# Substitutions in a minibinder against a DUF1330 protein

The target is a DUF1330 domain-containing protein from Thermodesulfobacteriota.

Target sequence: MSVYLLAEVEKIHDEKSYNEYIEKARPIVTRYGGKYIVTSDKLSPMSPSWTAQKVVLIEFENKQRMQECFQSAEYREIVHLRTGSIESKAVLIE

Starting binder: GKVLIFDLKDFDNKEEAAQYLYKVVLPFLEQVKEEKGGKVKLEAKLLLDLESGRLFIFFFDDDDDDDDDDIDTIADTVKDKINEAIEKLRQ

In silico complex, binder last:
């Protein structure tokens, strides 16, 4: 059963580092079977609980594949480019 | 939890949105109600992607949601938001 990782990007304070993260993360995510469903900052929130300026939605085949991706050495080498560049919330939708 | 994705370019009016609601959303909510012993504790978040014209409906399990335990109330909220999204995209 597919799982979805929903990331709400609320603030980007280092666009250069965040863009580098995106470029490096996409092939890693794809290698583990992740599919980018939404990567847009042209969004119209239809619920008052949305505060994000950008949303990333990634589908994985299952939770194990998602965990392998984000626990991988190649992902861990680049995650600092994300954590140091944005304020965000992430939730797993199983 | 569940993600529903549909392309609003395929909807011309409120009747088509209502048909989608009854054919897709309500059966999903009824299945959740049956699986959870008759009470639905879901939060629904809706996001319109202006670039693709797609509406995303996210259902989250939320044990603290004490205001939306009636599937008819959840469905009415979703219907209103679908119609709002159609109007916004058509402007």
């Amino acid at each position: 059963m597919s799982v979805y990782l929903l990331a709400e990007v609320e603030k980007i304070h280092d666009e250069k580092s965040y863009n580098e993260y995106i470029e490096k993360a996409r092939p890693i995510v794809t290698r583990y079977g992740g599919k980018y469903i939404v990567t847009s900052d042209k969004l119209s929130p239809m619920s008052p609980s949305w505060t994000a300026q950008k949303v990333v939605l990634i589908e994985f085949e299952n939770k194990q594949r998602m965990q392998e991706c984000f626990q991988s050495a190649e992902y861990r080498e680049i995650v600092h480019l994300r954590t140091g560049s944005i304020e965000s919330k992430a939730v797993l939708i199983e | 939890g569940k993600v529903l994705i549909f392309d609003l370019k395929d909807f011309d009016n409120k009747e088509e949105a209502a048909q989608y609601l009854y054919k897709v959303v309500l059966p999903f909510l009824e299945q959740v109600k049956e699986e959870k012993g008759g009470k639905v504790k879901l939060e629904a978040k809706l996001l319109l992607d202006l670039e693709s014209g797609r509406l995303f409906i996210f259902f989250f399990d939320d044990d603290d949601d004490d205001d939306d335990d009636d599937i008819d109330t959840i469905a009415d909220t979703v219907k209103d938001k679908i119609n709002e999204a159609i109007e916004k995209l058509r402007q």

Every structure and outcome here comes from prediction, and none has been measured.

1. Changing the binder's L to K at position 46 and L to I at position 50 is predicted to be deleterious relative to the parent, the best design so far. Binder L46, in strand 2, and L50, in the following loop, pair through their backbones with target M46 and K42. The mutant cannot be placed reliably on the target, and neither substitution can be blamed alone.

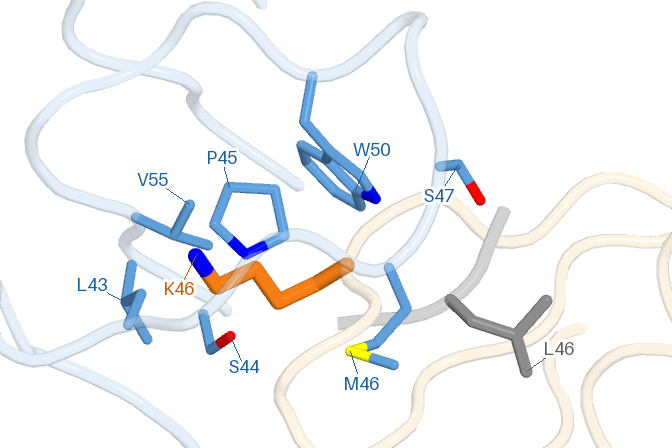
L to K at 46, overlaid on the parent's pose near target M46, S47 and W50, with the old side chain gray, the new orange and the target blue. Dashes in these pictures mark polar contacts in a single prediction; some don't hold up in repeat predictions, and the text doesn't count them.

2. K to I at position 45, F to Y at 60 and E to D at 84 are together expected to hurt. In the parent, K45 forms a salt bridge with target E8, F60 rests against target V91 and I93, and E84 meets target M46. The mutant has no convincing binding mode to show which matters.

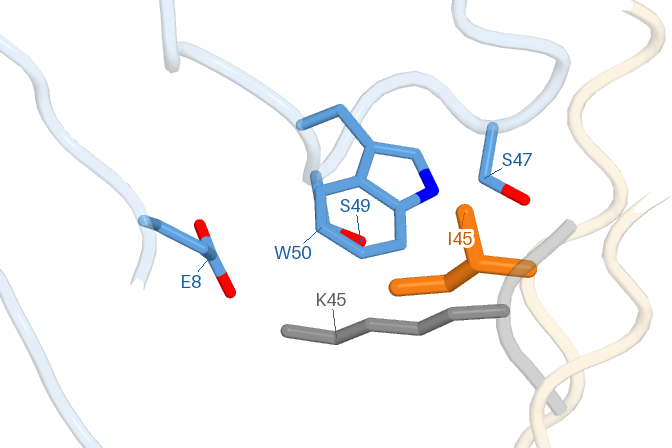
K to I at 45, overlaid on the parent's pose beside target E8 and W50.

3. The prediction is deleterious for L to F at position 46, L to R at 47 and D to K at 49, all in strand 2. Binder L47 lies against target L43, W50 and V55, and binder D49 also touches that leucine. Arginine probably suits this greasy patch poorly, though the mutant's placement is uncertain.

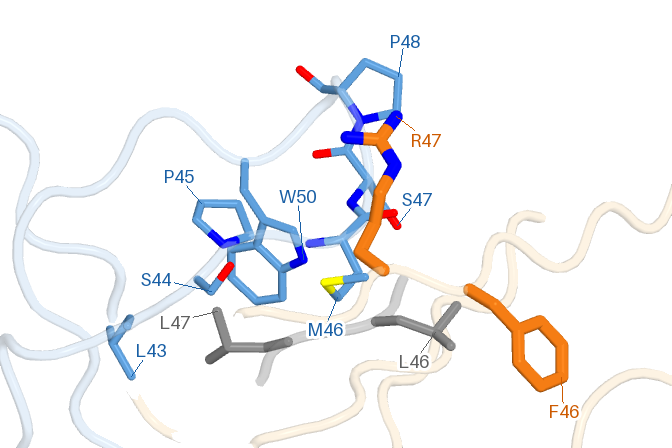
L to R at 47 and L to F at 46, overlaid on the parent's pose near target L43, M46 and W50.

4. A mutant with L to F at position 46, L to M at 50 and K to H at 81 is predicted to be neutral, so the parent stays. Positions 46 and 50 keep their backbone hydrogen bonds, and H81 in helix 2 still bonds to the backbone of target M46, although F46 loses the packing against that residue. The preserved bonds may explain the tolerance.

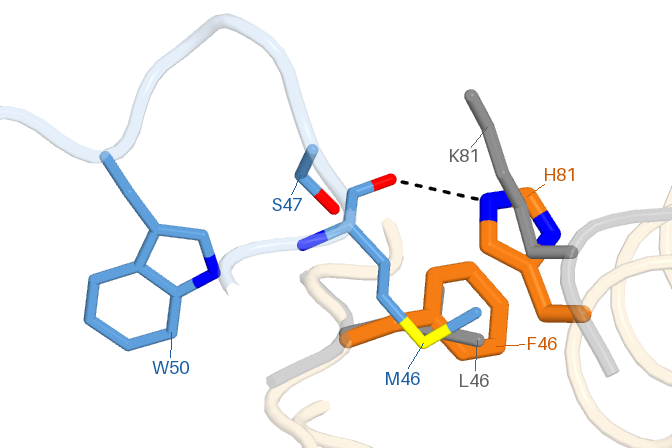
L to F at 46 and K to H at 81, with target M46, S47 and W50.

5. G to F at position 1 is expected to hurt. The terminal glycine only grazes target I93 and E94, and the mutant gives no dependable complex. Such faint contacts do not explain the result.

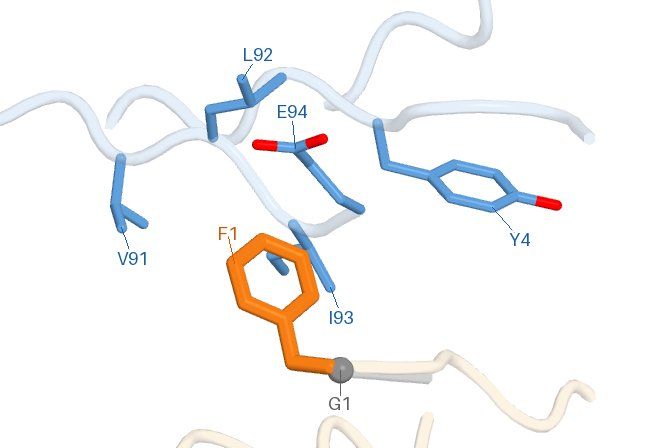
G to F at 1, overlaid on the parent's pose near target I93 and E94.

6. L to H at position 55, in strand 3, is predicted to be deleterious. The leucine hardly reaches target M46, yet docking becomes uncertain with histidine. Perhaps the polar ring disturbs the binder's own packing.

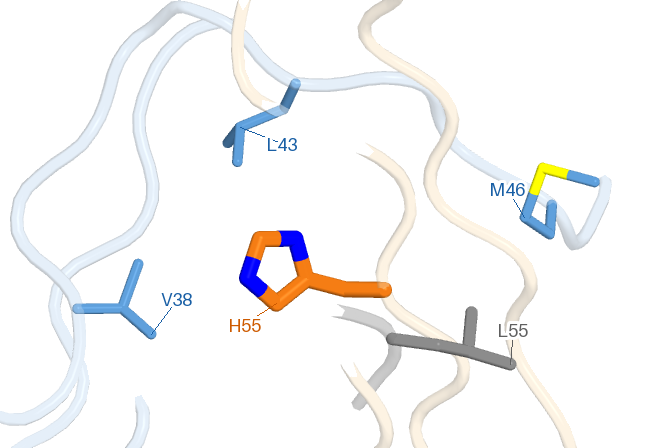
L to H at 55, overlaid on the parent's pose near target V38, L43 and M46.

7. L to M at position 46 is expected to help, and this mutant becomes the parent. Like leucine, the methionine pairs with and leans against target M46, while its backbone bonds to target S47 and W50. Binder K45 gains contact with target S49, and binder K81 loses its hydrogen bond to target M46. These small shifts offer no clear reason for the gain.

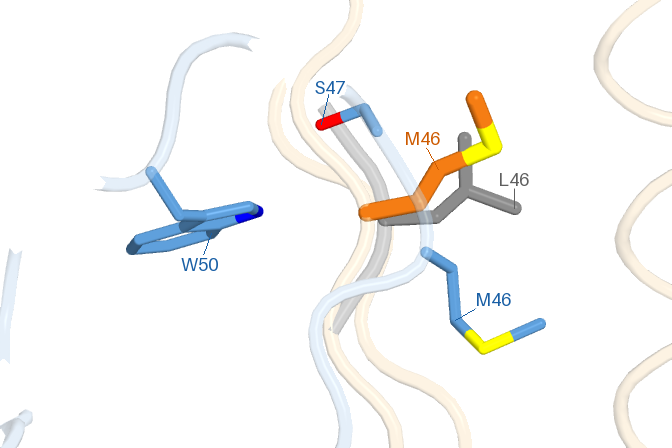
L to M at 46, with target M46, S47 and W50.

8. Together, E to D at position 43 and F to P at 58 are predicted to be strongly deleterious, leaving no reliable pose. Binder E43 merely brushes target S49, whereas F58 sits among target L6, W50, L57 and I93. Proline is the likelier culprit, since it removes both the aromatic ring and a backbone amide hydrogen from strand 3.

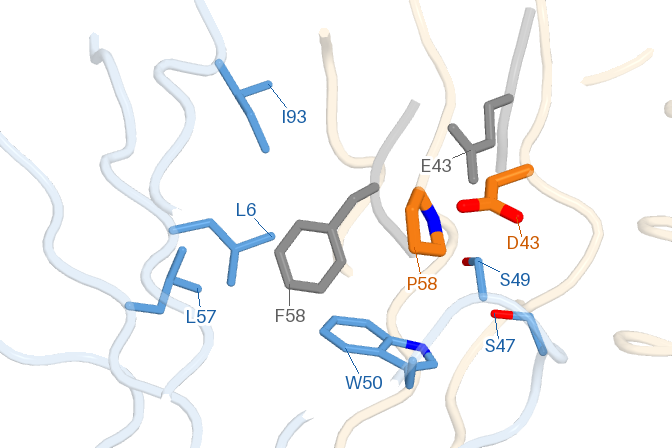
F to P at 58 and E to D at 43, overlaid on the parent's pose near target L6, S49, W50 and L57.

9. L to W at position 50 is expected to hurt badly. The loop leucine pairs with the backbone of target K42 and touches target S44, while the mutant docks unconvincingly. Methionine is tolerated here in mutant 4, so the bulky, rigid indole may simply not fit.

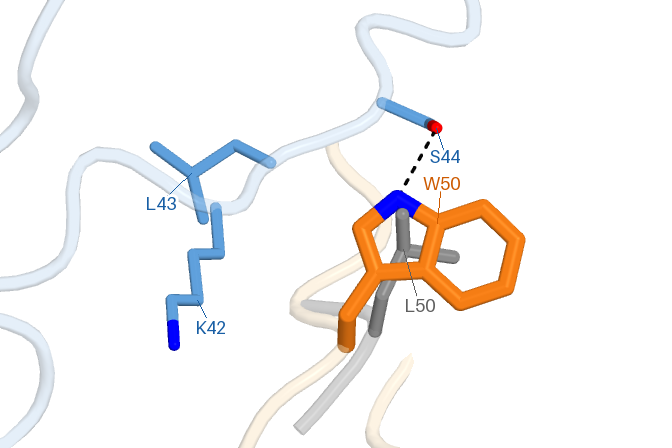
L to W at 50, with target K42, L43 and S44.

10. Combining L to D at position 55, F to M at 56 and F to W at 59 is predicted to be strongly deleterious. Binder F56 covers target I37, V38 and L57, while the other two scarcely meet the target. With no trustworthy complex, lost aromatic packing and a disturbed binder fold both remain plausible.

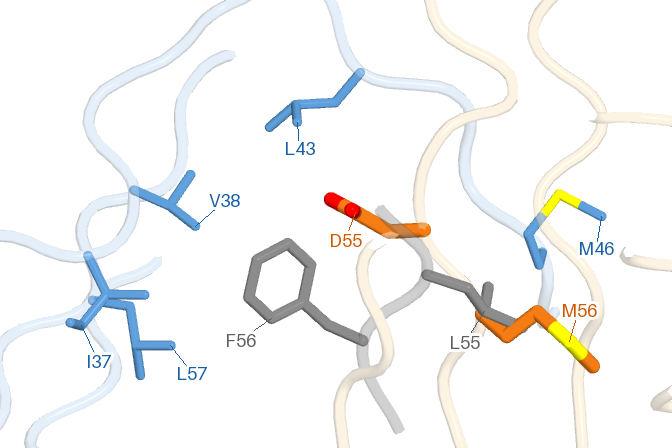
F to M at 56 and L to D at 55, overlaid on the parent's pose near target I37, V38 and L57.

11. A to G at position 18 with F to L at 60 is predicted to be beneficial, and both are carried forward. Position 18, in helix 1, makes no lasting target contact, and L60 keeps the packing against target I93. Binder M46 gains packing with target S47, while binder K45 and L48 lose theirs with target S49 and S44. The contacts do not reveal which substitution helps.

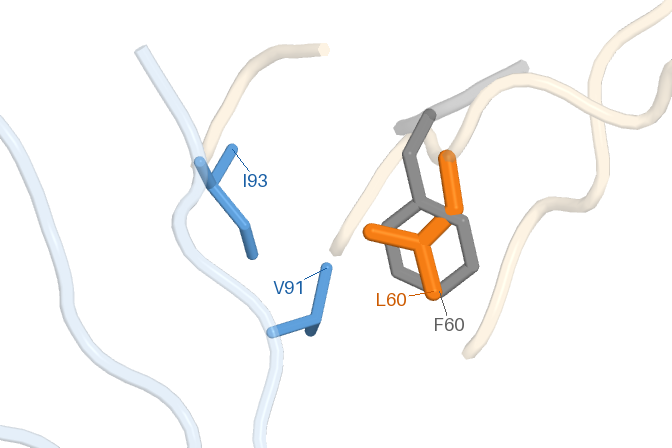
F to L at 60, with target V91 and I93.

12. L to V at position 47, L to E at 55 and F to L at 59 are jointly expected to hurt severely, and the mutant's placement is unresolved. Only L47 has substantial contacts in the parent, with target L43, W50 and V55. Still, glutamate at 55 is suspect, given the results with histidine and aspartate there.

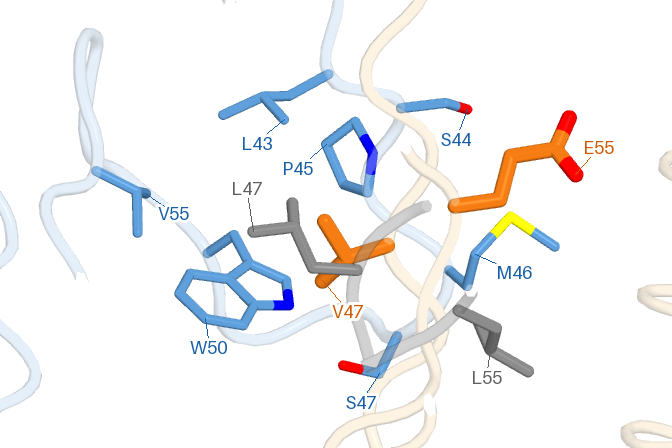
L to V at 47 and L to E at 55, overlaid on the parent's pose near target L43, W50 and V55.

13. K to M at position 45 is predicted to be deleterious. Methionine still lies against target W50 but cannot form the salt bridge with target E8. Hydrogen bonds from binder E43 to target S49 and binder M46 to target W50 also disappear. A new contact between binder Y22 and target M46 apparently does not compensate in this parent.

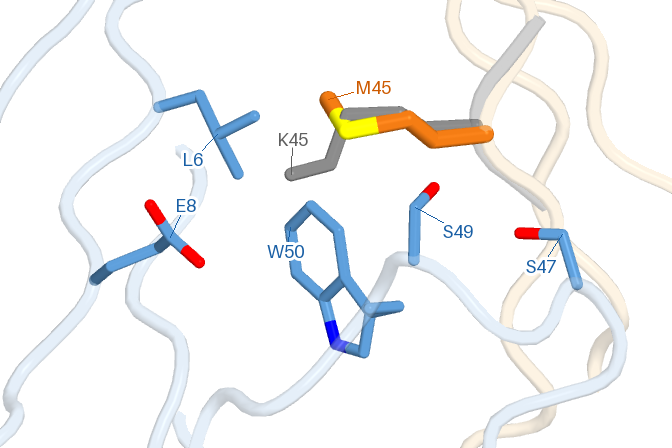
K to M at 45, with target E8, S49 and W50.

14. The prediction for D to K at position 68 is neutral, and the parent is retained. Neither side chain at this helix 2 site engages the target steadily, which probably explains why reversing the charge matters little.

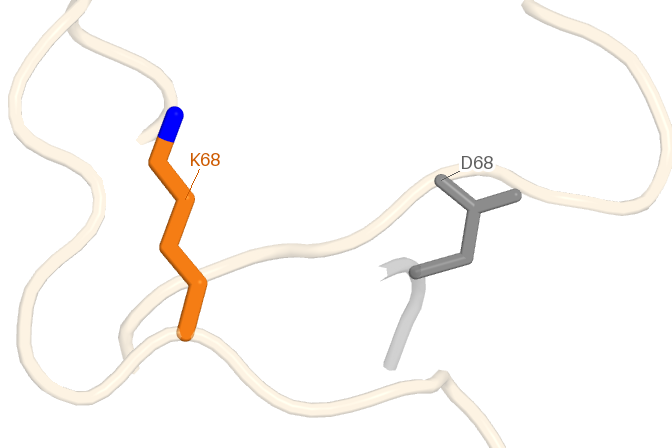
D to K at 68, with the parent overlaid on the mutant's pose and no target residue nearby.

15. A to V at position 17, K to M at 45 and L to V at 47 are expected to help greatly, giving a new parent. M45 packs against target E8, S49 and W50, and V47 keeps target L43 and W50 but releases V55. V17 has no steady target contact, yet its helix 1 neighbors E15 and Q19 gain hydrogen bonds to target S44 and the P45 backbone. Binder E43 loses its bond to target S49, and binder M46 loses its packing. Since M45 alone is deleterious, one or both valines appear to make the difference, perhaps by letting helix 1 settle against the target.

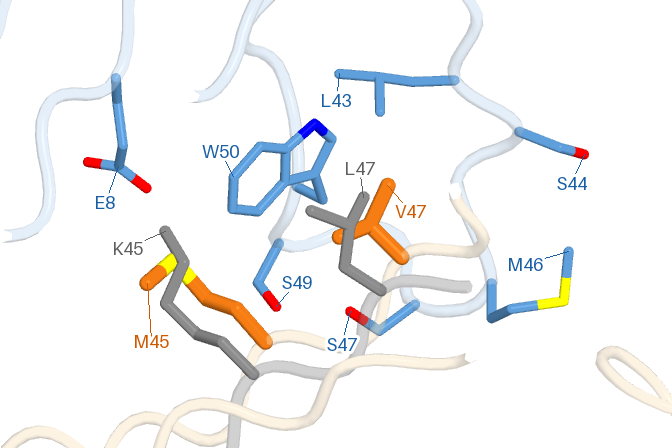
L to V at 47 and K to M at 45, with target E8, L43, S49 and W50.

16. F to Y at position 58 is predicted to be strongly deleterious. The ring still meets target L6 and W50 but trades target L57 for I93. Binder A44 loses its backbone bond to target S49, and binder M45 loses contact with target E8 and S49. The hydroxyl is probably unwelcome in this hydrophobic patch and may displace the adjacent strand.

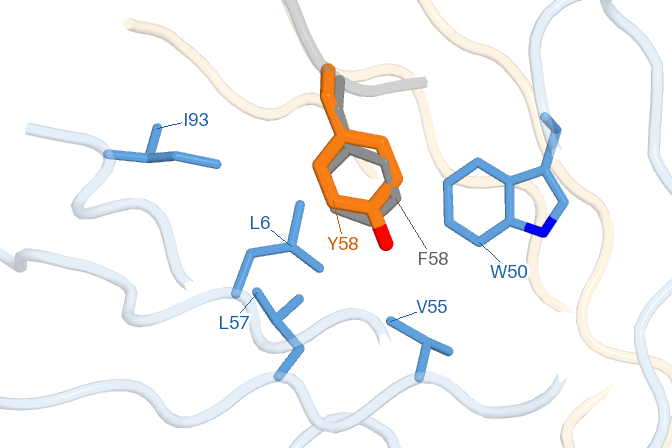
F to Y at 58, with target L6, W50, L57 and I93.

Mutant 15 is the best design overall, predicted to be far better than the start. It carries V17, G18, M45, M46, V47 and L60.

Final binder: GKVLIFDLKDFDNKEEVGQYLYKVVLPFLEQVKEEKGGKVKLEAMMVLDLESGRLFIFFLDDDDDDDDDDIDTIADTVKDKINEAIEKLRQ

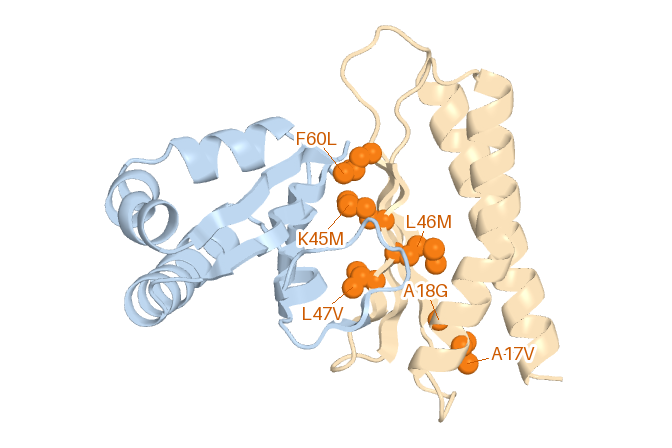
The final complex, with the target pale blue, the binder pale orange and side chains that differ from the start as orange spheres.

The predictions favor a binder whose backbone at positions 46, 48 and 50 pairs with target M46, S44 and K42. Methionine is preferred at 46, and leucine serves at 48 and 50. Alongside, they favor a nonpolar face: binder V47 against target L43 and W50, F56 against target V38 and L57, F58 against target L6, W50 and L57, and L60 against target V91 and I93. Polar E15 and Q19 on the binder add hydrogen bonds. At binder position 45, methionine is favored only in the company of V17 and V47, and without them the lysine salt bridge does better.

The predictions argue against tyrosine at binder position 58, tryptophan at 50, phenylalanine at 1 and histidine at 55. Proline at 58 and charges at 47 or 55 also look unfavorable, though they appear only in combined mutants.